# Design review: a minibinder against a Streptomyces RICIN domain-containing protein

The target was a RICIN domain-containing protein from an unclassified Streptomyces.

Target sequence: MNARRAALHGVAAMSLLTATTLLQAGPSHALGQPSQTIQNRGNQLCMDLKSYDEHTAVTMYRCTDNASAKWRWQADGSIQNVGGDLCMDVRRYAEFTPVTTYRCNDRDSSKWDLLADGTIHNRGVNMCMDLTSYDEHTPVTLARCTTHDSAKWSRG

Starting binder sequence: NDDDEDRRNARLIQALIDEFSVLANAAIDGGDERALQAILRAFRERVNAMPGGRAAWVREVADYFIAYFRLQFAIARERRRRQQQQ

All structures and effects described here were computed, and none was confirmed by experiment.

## The middle of helix 3

The first variant, W57Q in binder helix 3, was predicted to be harmful relative to the starting design. The tryptophan had rested against target R92, whereas glutamine found no lasting partner. Helix 1 suffered too: binder D6 lost its salt bridge to target R92, binder Q14 lost its hydrogen bond to the backbone of target E95, and binder I17 came away from that glutamate. A broad aromatic ring suits the flat end of an arginine, and this pairing may have helped position both helices. The starting design remained the incumbent, meaning the best design so far and the basis for the next variant.

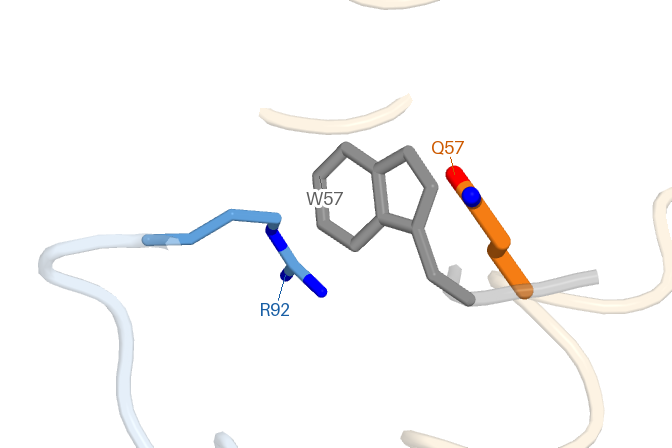
W57Q beside target R92, with the old side chain in gray, the new one in orange and the target's residues in blue. The close-ups each come from a single predicted structure, whose polar contacts are dashed; the discussion ignores those that don't recur across predictions.

E60Y, a turn further along helix 3, was predicted to be very harmful and was dropped. The glutamate had only grazed target P98, and the tyrosine made no stable contact with the target. A bulky ring may have been hard to accommodate here, but the contacts did not explain so large a penalty.

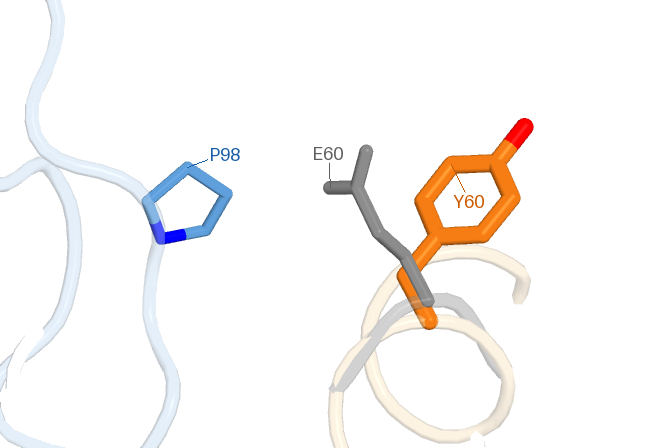
The E60Y swap with target P98.

The next swap, Y64W, was also predicted to do great harm. The tyrosine had sat in the middle of the interface against target F96, P98, T132, P139 and T141. Tryptophan kept F96, T132 and P139 but gave up P98 and T141, suggesting that the larger ring system fitted this surface poorly. The incumbent stood.

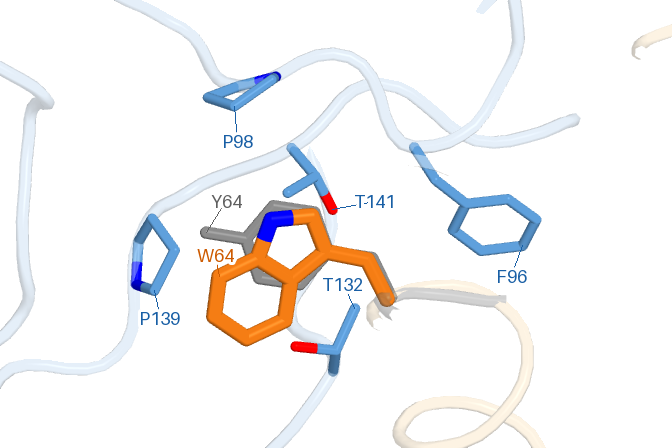
Y64W among target F96, P98, T132, P139 and T141.

A67I was predicted to be harmless but brought no gain, so it was not kept. The alanine had just reached target T132 from helix 3, and isoleucine formed no persistent contact. Nearby, binder Y68 lost its hydrogen bond to target H148, and binder L71 lost its packing with target T132 and Y134. Why those losses cost so little was unclear.

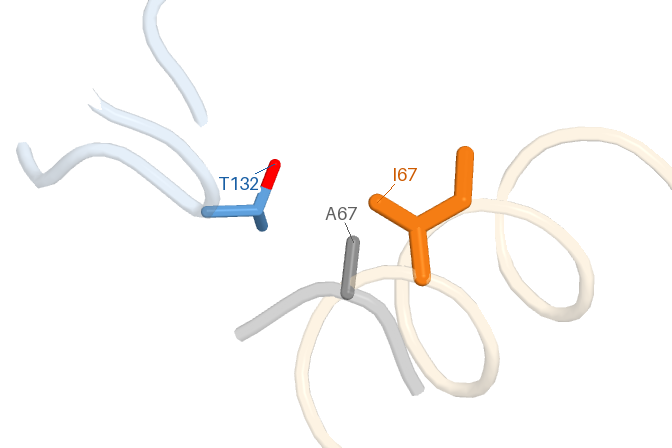
The A67I swap next to target T132.

Leucine at the same position, A67L, came out as harmful in the prediction. It settled against target T132, which alanine had scarcely reached, so the contacts alone did not account for the decline. Added packing was no guarantee of a better design, and alanine stayed.

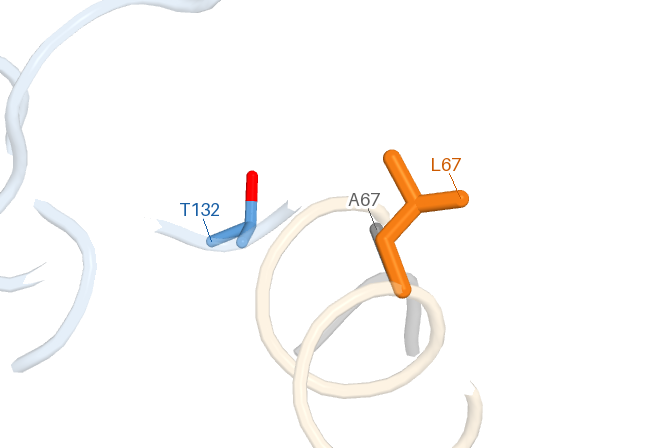
The A67L swap next to target T132.

## The periphery: helix 1 and the tail of helix 3

In helix 1, D18E was predicted to be harmful. The aspartate had formed a salt bridge with target R144 while lying near the like charge of target E95. Glutamate carried the same charge but held no regular contact with either. Its extra methylene probably put the carboxylate out of position for the arginine, and the incumbent kept its aspartate.

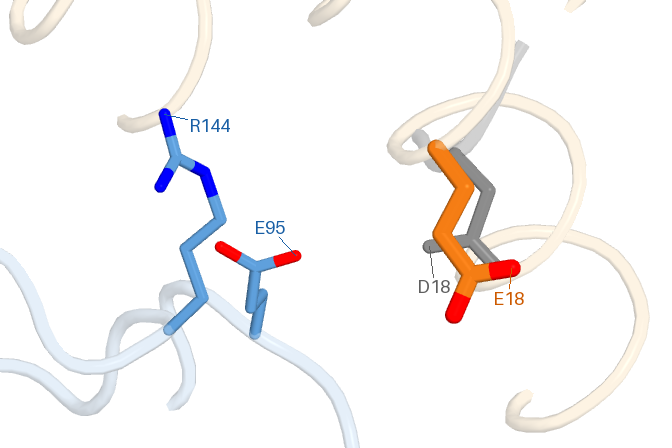
D18E with target E95 and R144.

R79Y, toward the end of helix 3, was predicted to be neutral. Neither arginine nor tyrosine engaged the target consistently, which would explain why trading a charge for an aromatic ring mattered little. The swap was not carried forward.

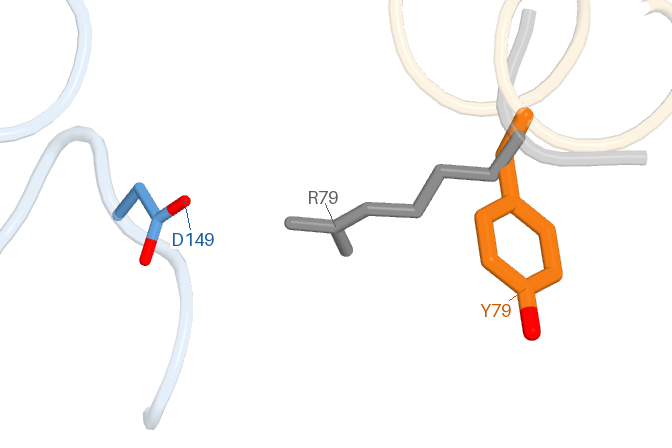
The R79Y swap with target D149.

For R82Q, one turn beyond, the predicted effect was likewise harmless. Both the old and the new side chain lacked a stable target partner, so this positive charge appeared dispensable to the interface. The starting design was still the incumbent.

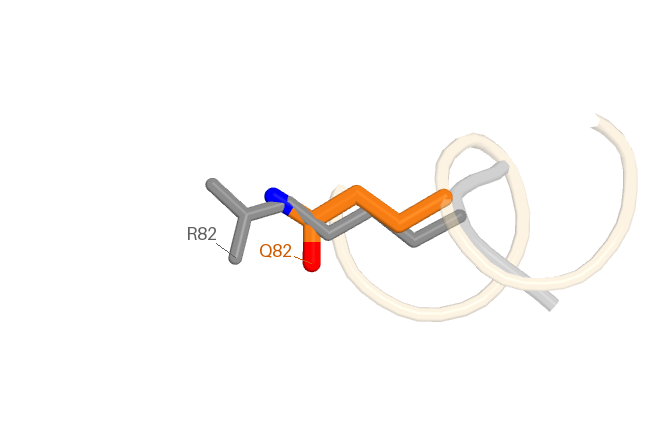
R82Q, with no target residue near enough to be drawn.

## The target's R92 to P98 loop and its surroundings

Y64N was predicted to be helpful. Where tyrosine had spread across target F96, P98, T132, P139 and T141, the smaller asparagine packed against F96 and T132 and made a hydrogen bond to the backbone of F96. Taken with the tryptophan result, this suggested that the site favored a compact polar group able to reach the loop's main chain over a broad ring. This variant became the incumbent.

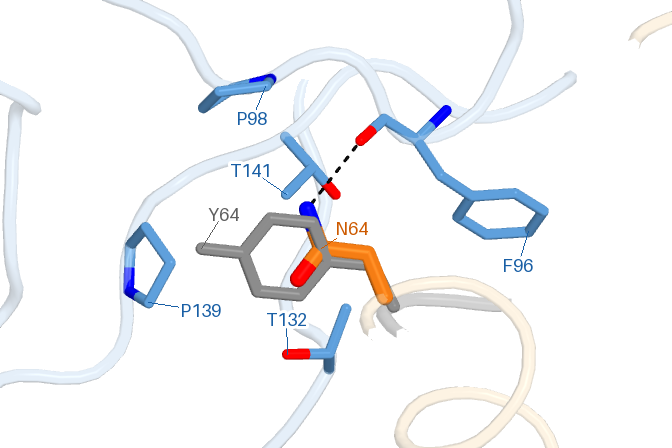
Y64N among target F96, P98, T132, P139 and T141.

The next variant combined A10G in helix 1 with Q72N in helix 3, and the pair was predicted to be harmful. Binder position 10 only brushed target A94, as either alanine or glycine. Binder Q72 had packed against target H148 and hydrogen-bonded to it, whereas the shorter asparagine hardly reached it. Lost reach was a plausible cause, as was glycine's tendency to loosen a helix, but the effects could not be separated. Neither swap was kept.

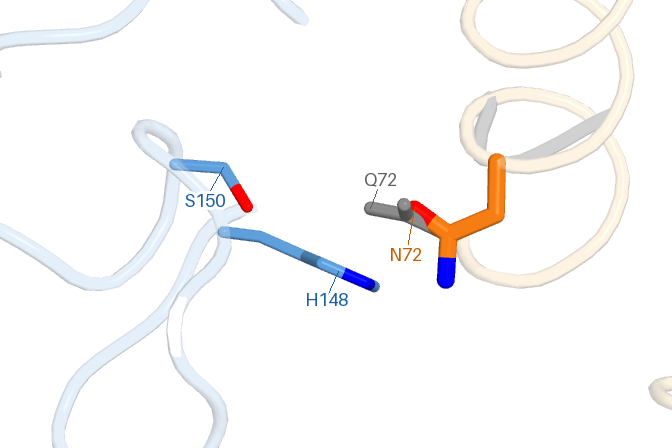
The Q72N swap with target H148 and S150.

A strongly harmful effect was predicted for Q14Y in helix 1. The glutamine had hydrogen-bonded to both the backbone and the side chain of target E95, and tyrosine exchanged those bonds for packing against target M127. Binder D18 also moved away from target E95, and binder Y68 came off target T132. The ring apparently could not replace the amide's polar pairing and may have shifted the binder's seating, so glutamine stayed.

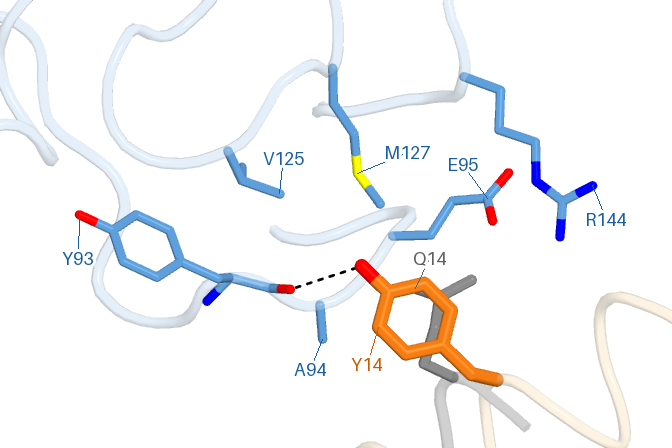
Q14Y with target Y93, A94, E95, V125, M127 and R144.

F65I and F69M, made together in helix 3, were predicted to be very harmful. Binder F65 had lain against target F96, and binder F69 had touched it lightly. After the swaps, the binder could not be placed reliably on the target, leaving no new contacts to interpret. Losing aromatic packing around F96 was a reasonable explanation, although neither swap could be blamed alone. Both were discarded.

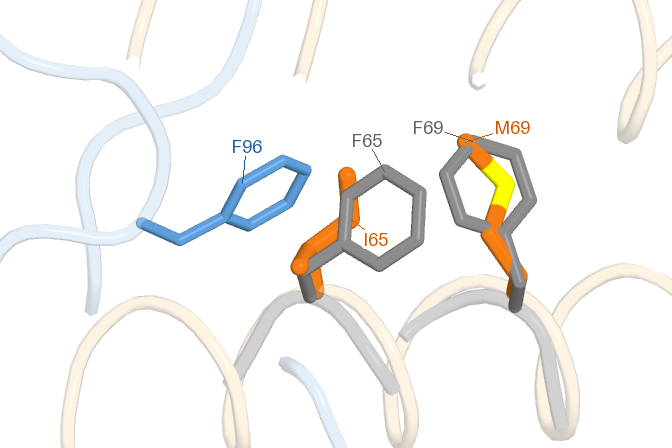
F65I and F69M around target F96.

I17K, too, was predicted to be severely harmful and was rejected. The helix 1 isoleucine had packed against target E95 and F96, and with lysine the modelled complex had no dependable arrangement. Although the nearby glutamate might seem to invite a positive charge, this position more likely needed a nonpolar side chain to cover the phenylalanine.

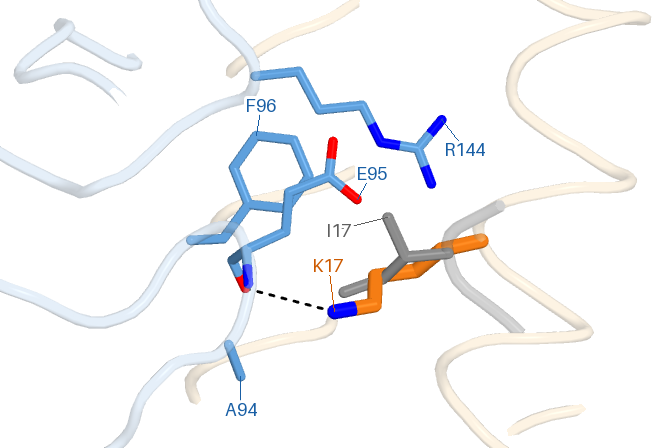
I17K with target A94, E95, F96 and R144.

The prediction for A10E was a helpful one. Alanine had made only glancing contact with target A94, whereas glutamate extended along target R92, Y93 and A94 and hydrogen-bonded to the backbone of Y93. Its length probably let it span a gap and offer an acceptor to the loop's main chain. A negative charge may also have suited the neighborhood of R92, though no salt bridge appeared between them. A10E joined Y64N in the incumbent.

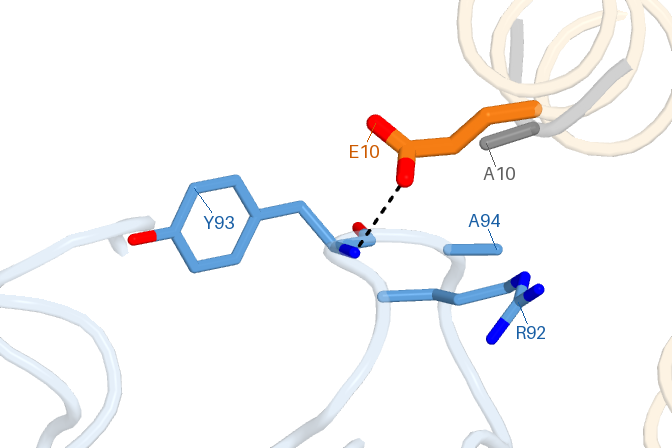
A10E alongside target R92, Y93 and A94.

Pairing I17F with E60D was predicted to be harmful. Phenylalanine retained the isoleucine's contacts with target E95 and F96. Binder E60 had been packing against target P98 in this incumbent, and the shorter aspartate only skimmed it. Binder E10 also lost its packing with target R92 and its hydrogen bond to the backbone of target Y93. The larger ring might have nudged helix 1, but this variant alone could not show which swap was responsible. The incumbent was unchanged.

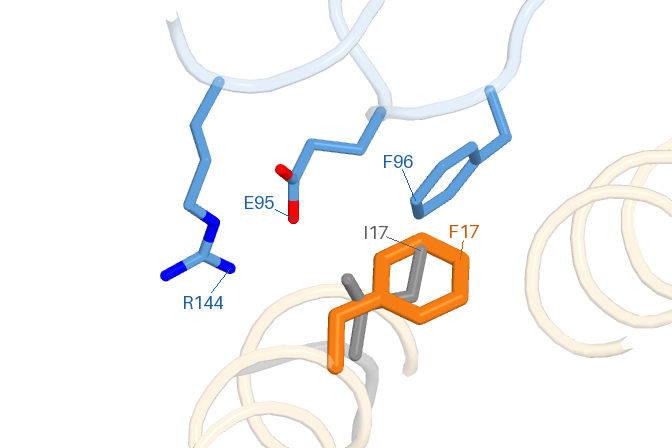
The I17F swap with target E95, F96 and R144.

## The flanks: target Y134 and H148, R92 and P98

L71M and Q72R, neighbors in helix 3, were together predicted to be helpful. Methionine lay against target T132, S133 and Y134, as leucine had. Arginine preserved the glutamine's packing and hydrogen bond with target H148, but lacked the bond to target S150 seen in the incumbent. Longer, flexible side chains may have fitted these loops better, but the contacts offered no clear reason for the gain, and neither swap could take sole credit. Both entered the incumbent.

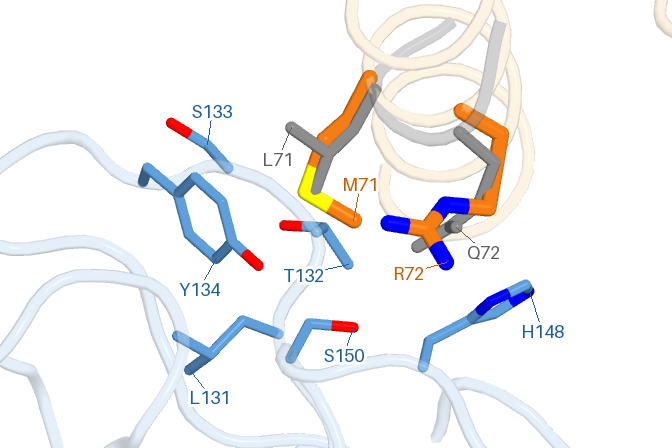
L71M and Q72R with target L131, T132, S133, Y134, H148 and S150.

A variant carrying D6E in helix 1 and R72E in helix 3 was predicted to be harmful. Binder position 6 kept its salt bridge to target R92. Glutamate at binder position 72 still hydrogen-bonded to target H148 but no longer packed against it. In addition, binder N64 came away from target T132, and binder M71 from target Y134. Looser packing along helix 3 may have caused the decline, though it could not be assigned to either swap. Both were set aside.

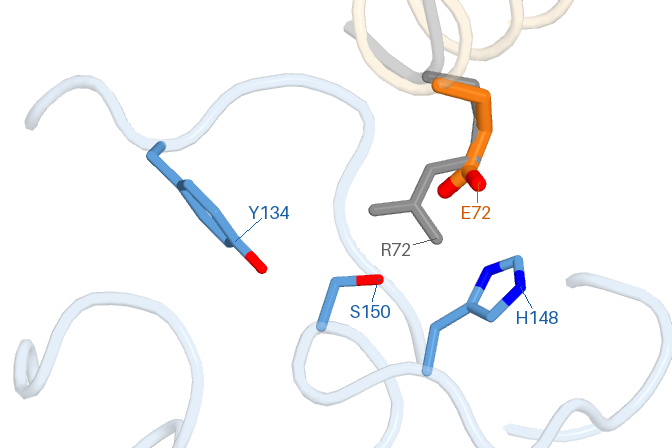
The R72E swap with target Y134, H148 and S150.

On its own, E60D was predicted to be harmless, with no advantage that would displace the incumbent. Glutamate had rested on target P98 and aspartate made no lasting contact, so that packing seemed to contribute little. This pointed to I17F as the likelier source of harm in the earlier pair, although the incumbent had changed in between.

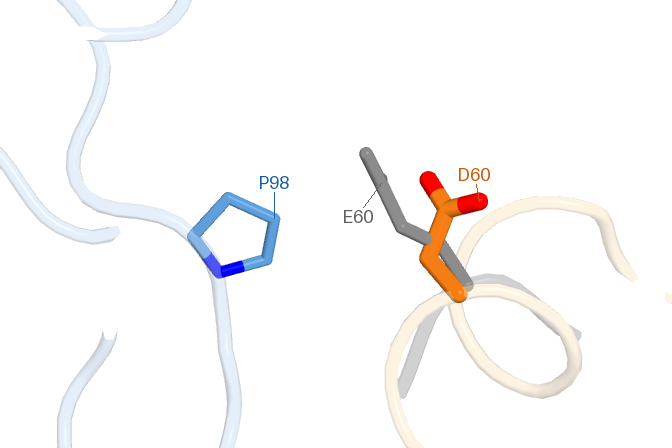
The E60D swap with target P98.

## The whole interface

The best design carried A10E, Y64N, L71M and Q72R. It was predicted to be far better than the starting design, and its interface was modelled with confidence.

Final binder sequence: NDDDEDRRNERLIQALIDEFSVLANAAIDGGDERALQAILRAFRERVNAMPGGRAAWVREVADNFIAYFRMRFAIARERRRRQQQQ

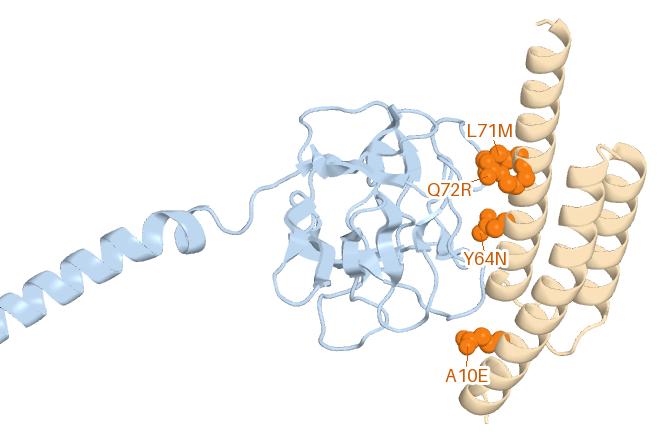
The whole final complex, with the target in pale blue, the binder in pale orange and the side chains that differ from the start as orange spheres.

The predictions favored a binder that surrounded target F96 with nonpolar and aromatic side chains, here I17, V61, F65 and Y68. Around that core they favored polar groups able to reach the loop's backbone: binder E10 to target Y93, binder Q14 to target E95, and the compact binder N64 to target F96. Target R92 was met by the binder's aromatic W57 and acidic D6, while target R144 was better served by aspartate than by glutamate at binder position 18.

On the other flank, the favored design placed nonpolar M71 and I75 against target Y134 and the long, polar R72 against target H148, with the support for M71 and R72 applying to them as a pair. Binder V61, Y68 and I75 were never varied, so their roles rested on modelled contacts alone. Binder positions 79 and 82 tolerated the swaps tried, and position 60 accepted either acidic residue.

The predictions weighed most heavily against tyrosine at binder positions 14 and 60, tryptophan at 64, lysine at 17, and the joint replacement of F65 and F69. Overall, they favored keeping target F96 covered and matching polar side chains to the distance of the target's backbone, rather than simply adding bulk.